# Designing a nanobody against an Acinetobacter SgcJ/EcaC family oxidoreductase

Target, an SgcJ/EcaC family oxidoreductase from Acinetobacter: MAKATVPEQIPYLFQTAWNEHDIAGFASLFCKDASFVNRFGHYVKGIKEIVALHRPIHETIYRDSTLQNEIIELSPITDEVVIIHFWSRLTAGLAHPAGVHQVDTLILAVLCKQNGSWLIRALENVTLTNPRTGEAILRDN

Starting nanobody, numbered sequentially along the chain: QVQLQESGGGLVQAGGSLRLSCAASGNTYFLYLMGWYRQAPGKEREFVAAIYINGDTYYADSVKGRFTISRDNAKNTVYLQMNSLKPEDTAVYYCASLEFNYWGQGTQVTVSS

Predicted starting complex, target first:
Amino acid sequence: MAKATVPEQIPYLFQTAWNEHDIAGFASLFCKDASFVNRFGHYVKGIKEIVALHRPIHETIYRDSTLQNEIIELSPITDEVVIIHFWSRLTAGLAHPAGVHQVDTLILAVLCKQNGSWLIRALENVTLTNPRTGEAILRDN
Amino acid sequence: QVQLQESGGGLVQAGGSLRLSCAASGNTYFLYLMGWYRQAPGKEREFVAAIYINGDTYYADSVKGRFTISRDNAKNTVYLQMNSLKPEDTAVYYCASLEFNYWGQGTQVTVSS
């Protein structure tokens, strides 16, 4: 499994694991005790729970989905702790009951270096939302 | 959190009908997209039907025209009306909240020839 030797690789390794629907590769990006908040505000903790949150959607509604990620900013805190912000565009495919559509989110991740590799210690995902209506929107629209 | 409880499964002869129910309790925020999946012994779980909170419905090709998904938002209950049942519809049927990974325990449907 690919490992992040620099923190900037994490958004793209995340995207690759998602696009290959490789749940083991996806799980390997996280610290054992990582926290994860999905775009709906659903909080889970630990690799077991992160896998449980993702495996069913990769077998069903998102099995043909893709992510396209774009780094906004990398903010070093220490030599072993980095905060990273990145855009994430989810494209749902025909496996989704609603058909092809896109969702844009902004991800904050706290990354920690362990044994020469960078891992996700905490991740929060926020859907871009029209503040007036509460509806999801896309960037640059 | 949400809990999902299926009911209405059973044994039916080919050509018959059954109506499954899925009662939901807990935080209704999680009932945005509800669906039915089924799993026969030794096979992977497969999609059957889904319904959004606004009533939009979606079906697997294998059940179109025979199965109807519906919901009663006042009762937080989702239904699957299954008509013209075939032996190949035999499976455990699971209700799910699809975006949030909440699943019921399943209800057995057995269609005899």

All structures here are computed, and every effect on binding is judged from those predictions rather than measured.

## CDR3 and CDR1

What does F100N, a replacement in the binder's CDR3, do to the starting design?

Result: Predicted affinity rises. The starting design has no reliable binding pose, whereas in this variant N100 lightly brushes target H42. So faint a contact explains little, though a smaller, polar side chain may fit more easily here. The variant becomes the current lead.

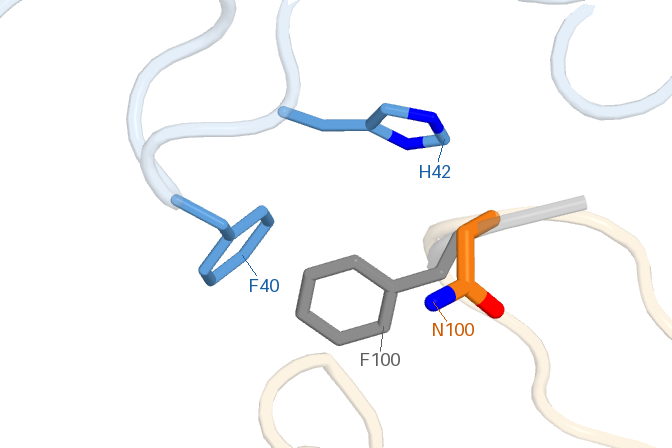
F100N near target F40 and H42, with the old side chain gray, the new one orange and target residues blue. Each close-up shows one of several predicted models, with close polar atoms joined by dashes; some don't hold up in repeat predictions, and the text doesn't count them.

How does the current lead respond to F30L and Y32N together in CDR1?

Result: The variant is a far better predicted binder. F30 lay against target H42; L30 meets both F40 and H42, while position 32 mostly withdraws from F40. Binder Y29 gains a hydrogen bond to the backbone of target G41, and N100 bonds to target N38 and H42, although binder E99 loses its links to target R39 and Y62. Trimming the aromatic rings may let the loops settle, but neither replacement can take the credit alone. Both are carried forward.

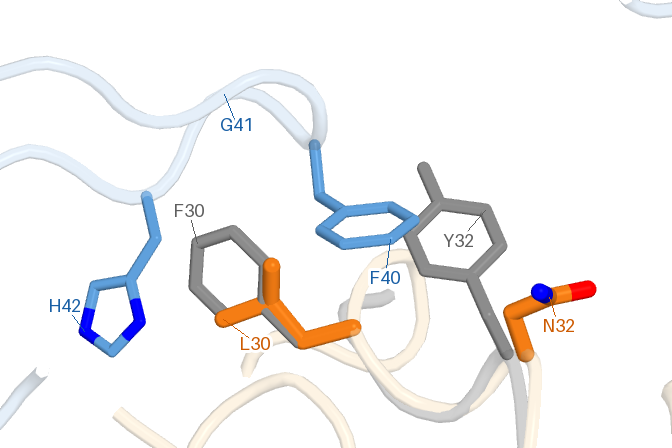
F30L and Y32N beside target F40, G41 and H42.

## CDR3 and the target's helical surface

What happens when N101L puts a hydrophobic side chain into CDR3?

Result: Predicted affinity falls sharply. N101 hydrogen-bonds to the backbone of target A52 and rests on P56, but with leucine no dependable pose emerges. Leucine cannot make that bond and may be too bulky so near the helix. The current lead stands.

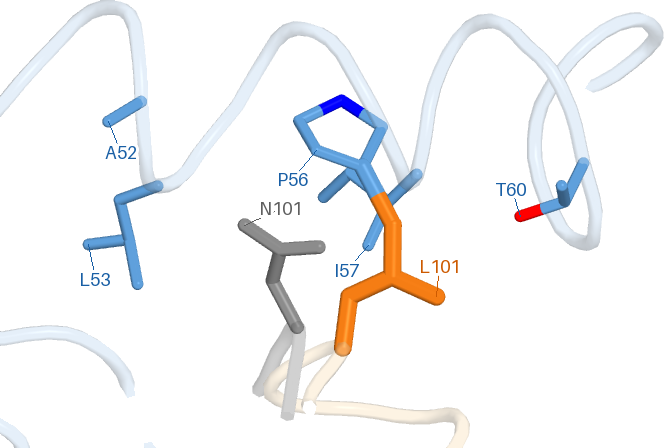
N101L with target A52, L53, P56, I57 and T60.

And L98K, which brings a positive charge to CDR3?

Result: This is a much poorer predicted binder. L98 nestles against target I61, and the lysine variant cannot be placed with confidence. Charge probably suits this hydrophobic spot badly, and leucine stays.

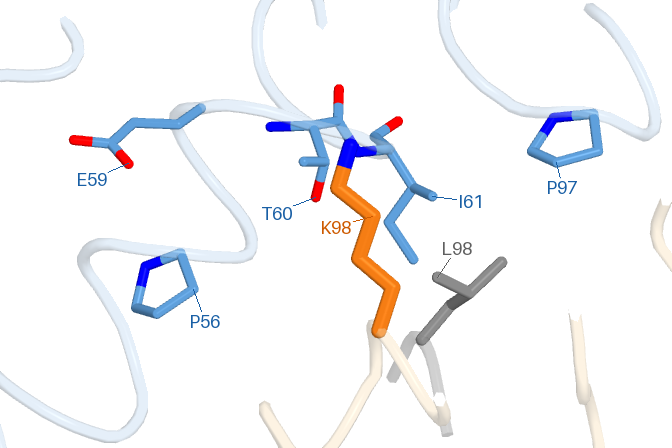
L98K, with the variant laid onto the earlier design's pose, near target P56, E59, T60, I61 and P97.

What if N101G removes the side chain at binder position 101?

Result: Predicted affinity rises substantially. Asparagine's bond to target A52 disappears, and glycine only grazes A52, P56 and I57. Meanwhile R45, in the binder's framework, gains a salt bridge to target E59. Making room near the helix seems to be worth more than the lost hydrogen bond. This variant is now the current lead.

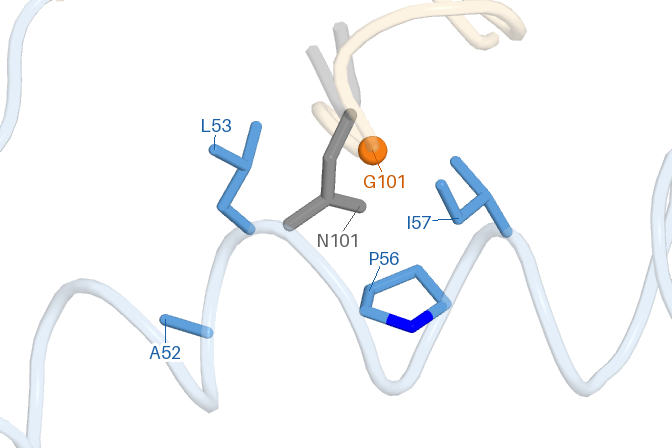
N101G facing target A52, L53, P56 and I57.

## CDR3, CDR2 and CDR1 across the interface

What follows when Y102F takes a hydroxyl out of CDR3?

Result: Predicted affinity is essentially unchanged. Y102 both leans on target H42 and hydrogen-bonds to it. F102 keeps only the packing, and binder N100 stops packing on that histidine. The hydroxyl appears dispensable, but the current lead keeps its tyrosine.

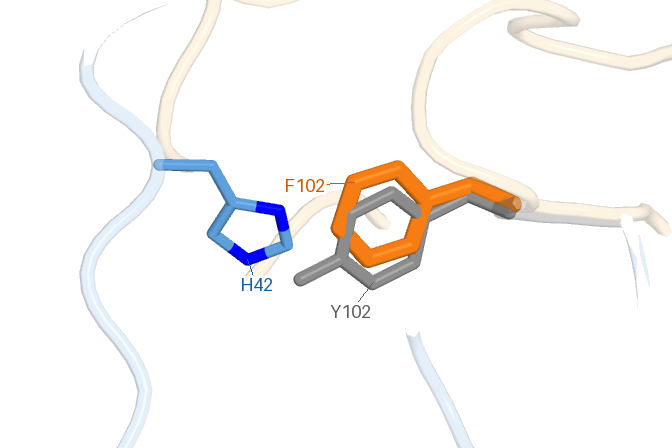
Y102F beside target H42.

How does Y58D, an acid for an aromatic residue in CDR2, fare?

Result: The variant is a far poorer predicted binder. Y58 covers target P97 and A98, while aspartate reaches only P97. The framework contacts of Y37 with target T60 and R45 with target E59 vanish. New contacts, including a salt bridge from binder E99 to target R39, do not compensate. This nonpolar stretch of loop likely prefers a broad ring, and Y58 is retained.

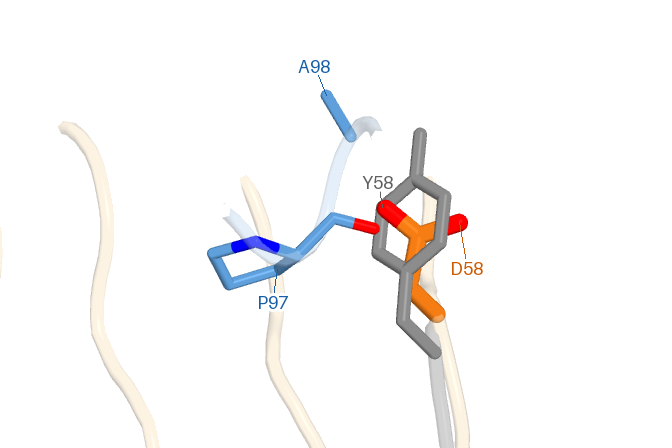
Y58D against target P97 and A98.

What comes of pairing L30N in CDR1 with Y102F in CDR3?

Result: Predicted affinity holds about level. Position 30 leaves target H42 to pack on F40 and hydrogen-bond to its backbone. F102 lacks tyrosine's bond to H42 but touches both that residue and target L53. Binder Y29 gains contacts with target G41 and H42 as N100 lets go of H42. Gains and losses seem to cancel, and the current lead remains.

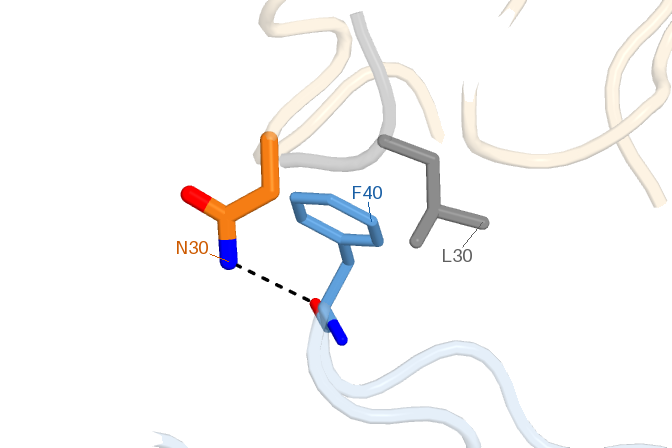
L30N near target F40, with the old binder laid onto the new pose.

What about Y58A in CDR2 combined with L98I in CDR3?

Result: Predicted affinity drops steeply. Y58 sat on target P97 and A98, and L98 on target I61; now no convincing pose is found. Alanine removes the ring and isoleucine branches closer to the backbone, so either or both could be responsible. Neither is kept.

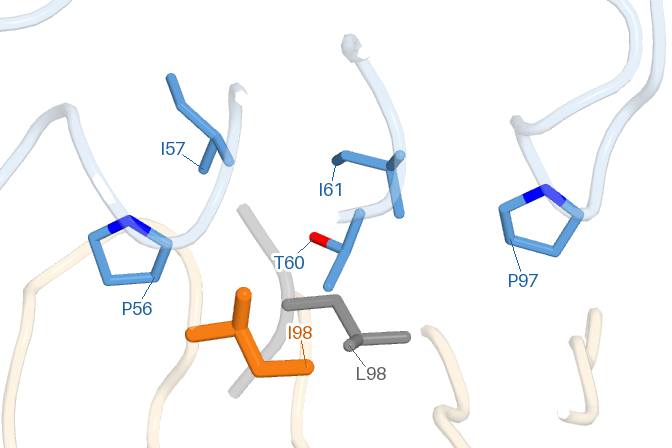
L98I with target P56, I57, T60, I61 and P97.

What does L30N do by itself?

Result: It makes a comparable predicted binder. N30 again trades leucine's contact with target H42 for packing and a backbone hydrogen bond at F40. Binder Y29 moves onto target G41 and H42, while N100 loses its bond to H42. This edge apparently accepts either arrangement, and the current lead keeps L30.

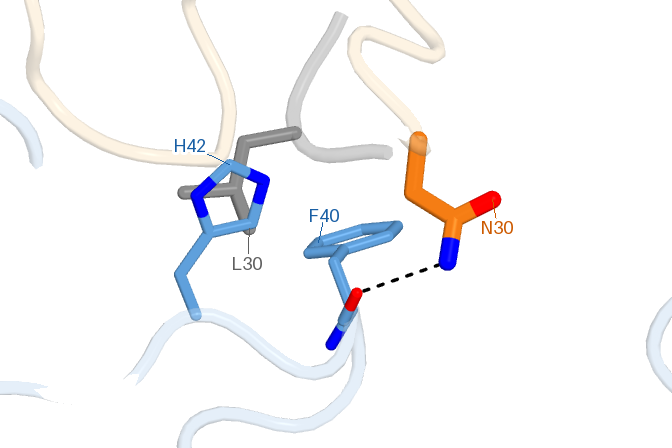
L30N beside target F40 and H42, with the old binder laid onto the new pose.

How do L30I in CDR1 and E99F in CDR3 work together?

Result: Predicted affinity falls a long way. I30 meets target H42 as leucine did, and F99 extends glutamate's contact with target F40 to I61 and Y62. Binder Q1 also bonds to target H42. Yet binder Y29, R45 and N100 lose their polar links to target G41, E59 and N38, respectively. The ring may shift the binder, though its effect cannot be separated from isoleucine's. The pair is dropped.

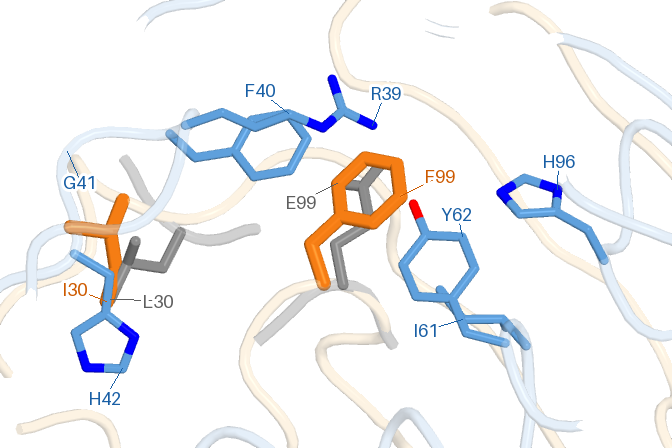
E99F and L30I with target R39, F40, G41, H42, I61, Y62 and H96.

And L30M with E99Y at those same positions?

Result: The variant is a poorer predicted binder. M30 preserves the contact with target H42. Y99 spreads beyond target F40 to I61, Y62 and H96, hydrogen-bonding to the last. Again binder Y29 loses target G41 and R45 loses target E59. Both pairs suggest that added contact at position 99 can come at a cost elsewhere, though neither isolates it. The current lead is unchanged.

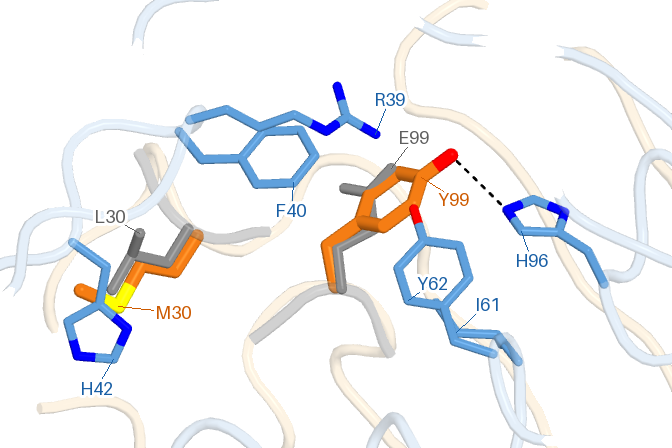
E99Y and L30M with target R39, F40, H42, I61, Y62 and H96.

## CDR2

What is the effect of a proline in CDR2, through Y52P?

Result: Predicted affinity falls. Binder Y52 only skims target H96 and A98, and proline makes no lasting contact. Binder N32 gains packing on target F40, and E99 engages target R39 and I61, so the contacts do not readily explain the decline. Proline may distort the loop. Tyrosine stays.

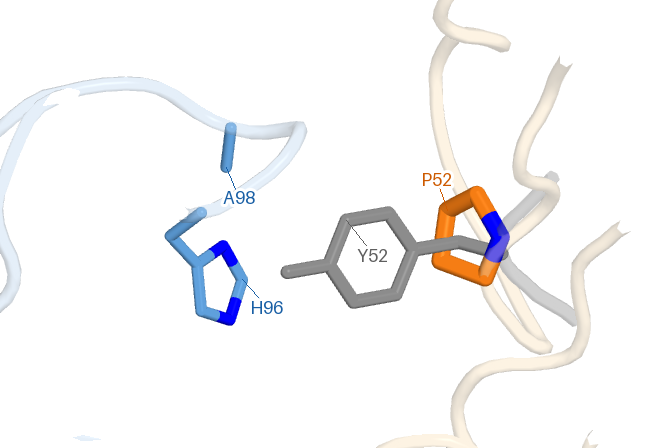
Y52P near target H96 and A98.

What about its neighbour, with I53S?

Result: Predicted affinity barely moves. Neither isoleucine nor serine consistently reaches the target, which probably explains the tolerance. The current lead keeps I53.

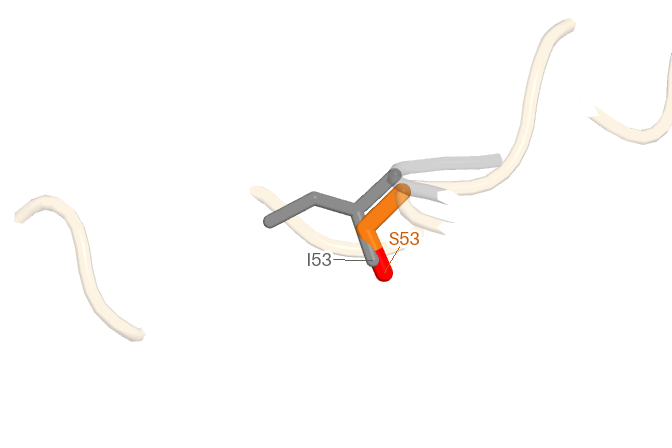
I53S, with no target residue close enough to be drawn.

## The CDR3 face and CDR1

What happens when G101Y adds an aromatic ring to CDR3?

Result: This is a much poorer predicted binder. Where glycine skirted the target's helix, tyrosine presses on P56, and binder Y52 gains packing on target A98. However, binder Y37, R45 and N100 lose target T60, E59 and N38, respectively. The ring plausibly acts as a wedge, so glycine is retained.

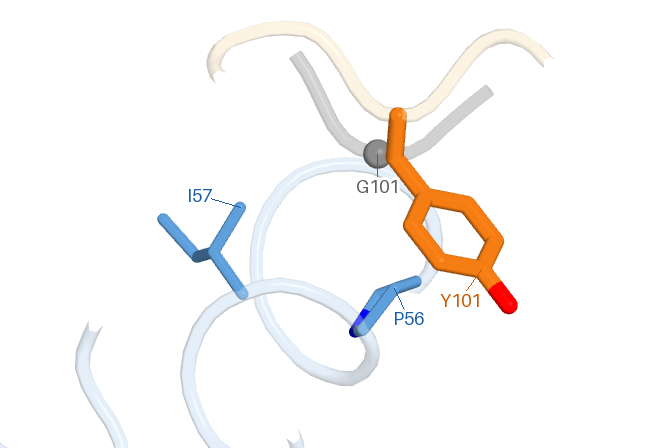
G101Y against target P56 and I57.

How does L98N, polar but similar in size, fare in CDR3?

Result: Predicted affinity declines sharply. N98 still touches target I61, but binder Y37 parts from target T60 and the R45 salt bridge to target E59 is lost. As with lysine, a polar group seems a poor partner for I61. L98 remains.

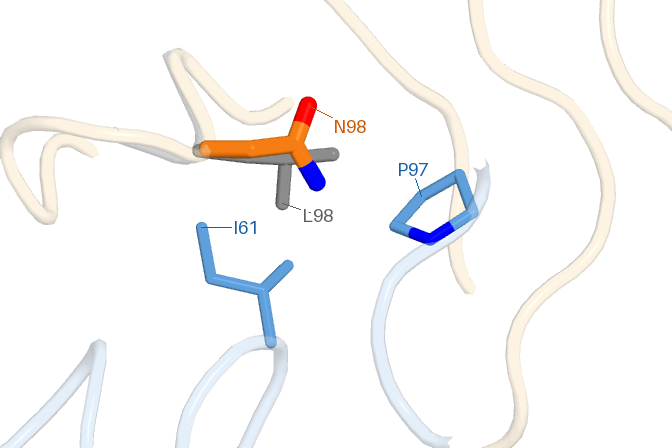
L98N beside target I61 and P97.

What do Y29T in CDR1 and G101R in CDR3 do together?

Result: The variant is a far poorer predicted binder. Y29 bonded to the backbone of target G41 and G101 lay lightly along the helix; with both replaced, no trustworthy pose appears. Crowding by arginine would fit the other variants at 101, but threonine may contribute too. Neither is carried forward.

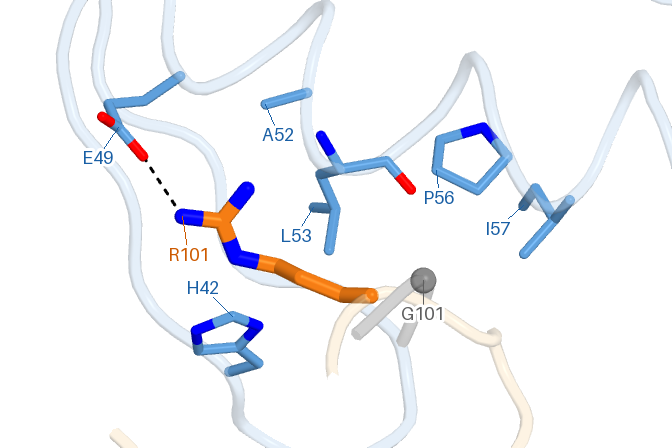
G101R with target H42, E49, A52, L53, P56 and I57.

## What this target wants

The best design overall carries F30L, Y32N, F100N and N101G. It is a far better predicted binder than the start and has a confidently modelled interface.

Its sequence: QVQLQESGGGLVQAGGSLRLSCAASGNTYLLNLMGWYRQAPGKEREFVAAIYINGDTYYADSVKGRFTISRDNAKNTVYLQMNSLKPEDTAVYYCASLENGYWGQGTQVTVSS

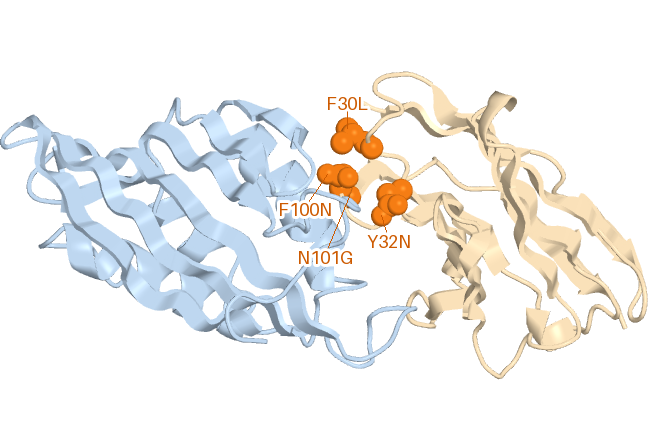
The whole final complex, with the target pale blue, the binder pale orange and side chains that differ from the start as orange spheres.

The predictions favor glycine at binder position 101 against the target's helix, leucine at 98 against target I61, and tyrosine at 58 over target P97 and A98, with binder F47 and A50 also meeting P97. They favor poses in which framework Y37 and W103 rest on target T60 and R45 pairs with target E59, a salt bridge missing from many poorer variants.

Around target N38 to H42, they favor a small hydrogen-bonding residue at binder position 100, with Y29 bonding to the backbone of target G41 and E99 lying on target F40. There is latitude for leucine or asparagine at binder position 30, tyrosine or phenylalanine at 102, and isoleucine or serine at 53.

The predictions argue against bulk at 101, polar or charged residues at 98, loss of the ring at 58 and proline at 52. Aromatic residues at 99 also look unfavorable, although they appear only alongside replacements at 30.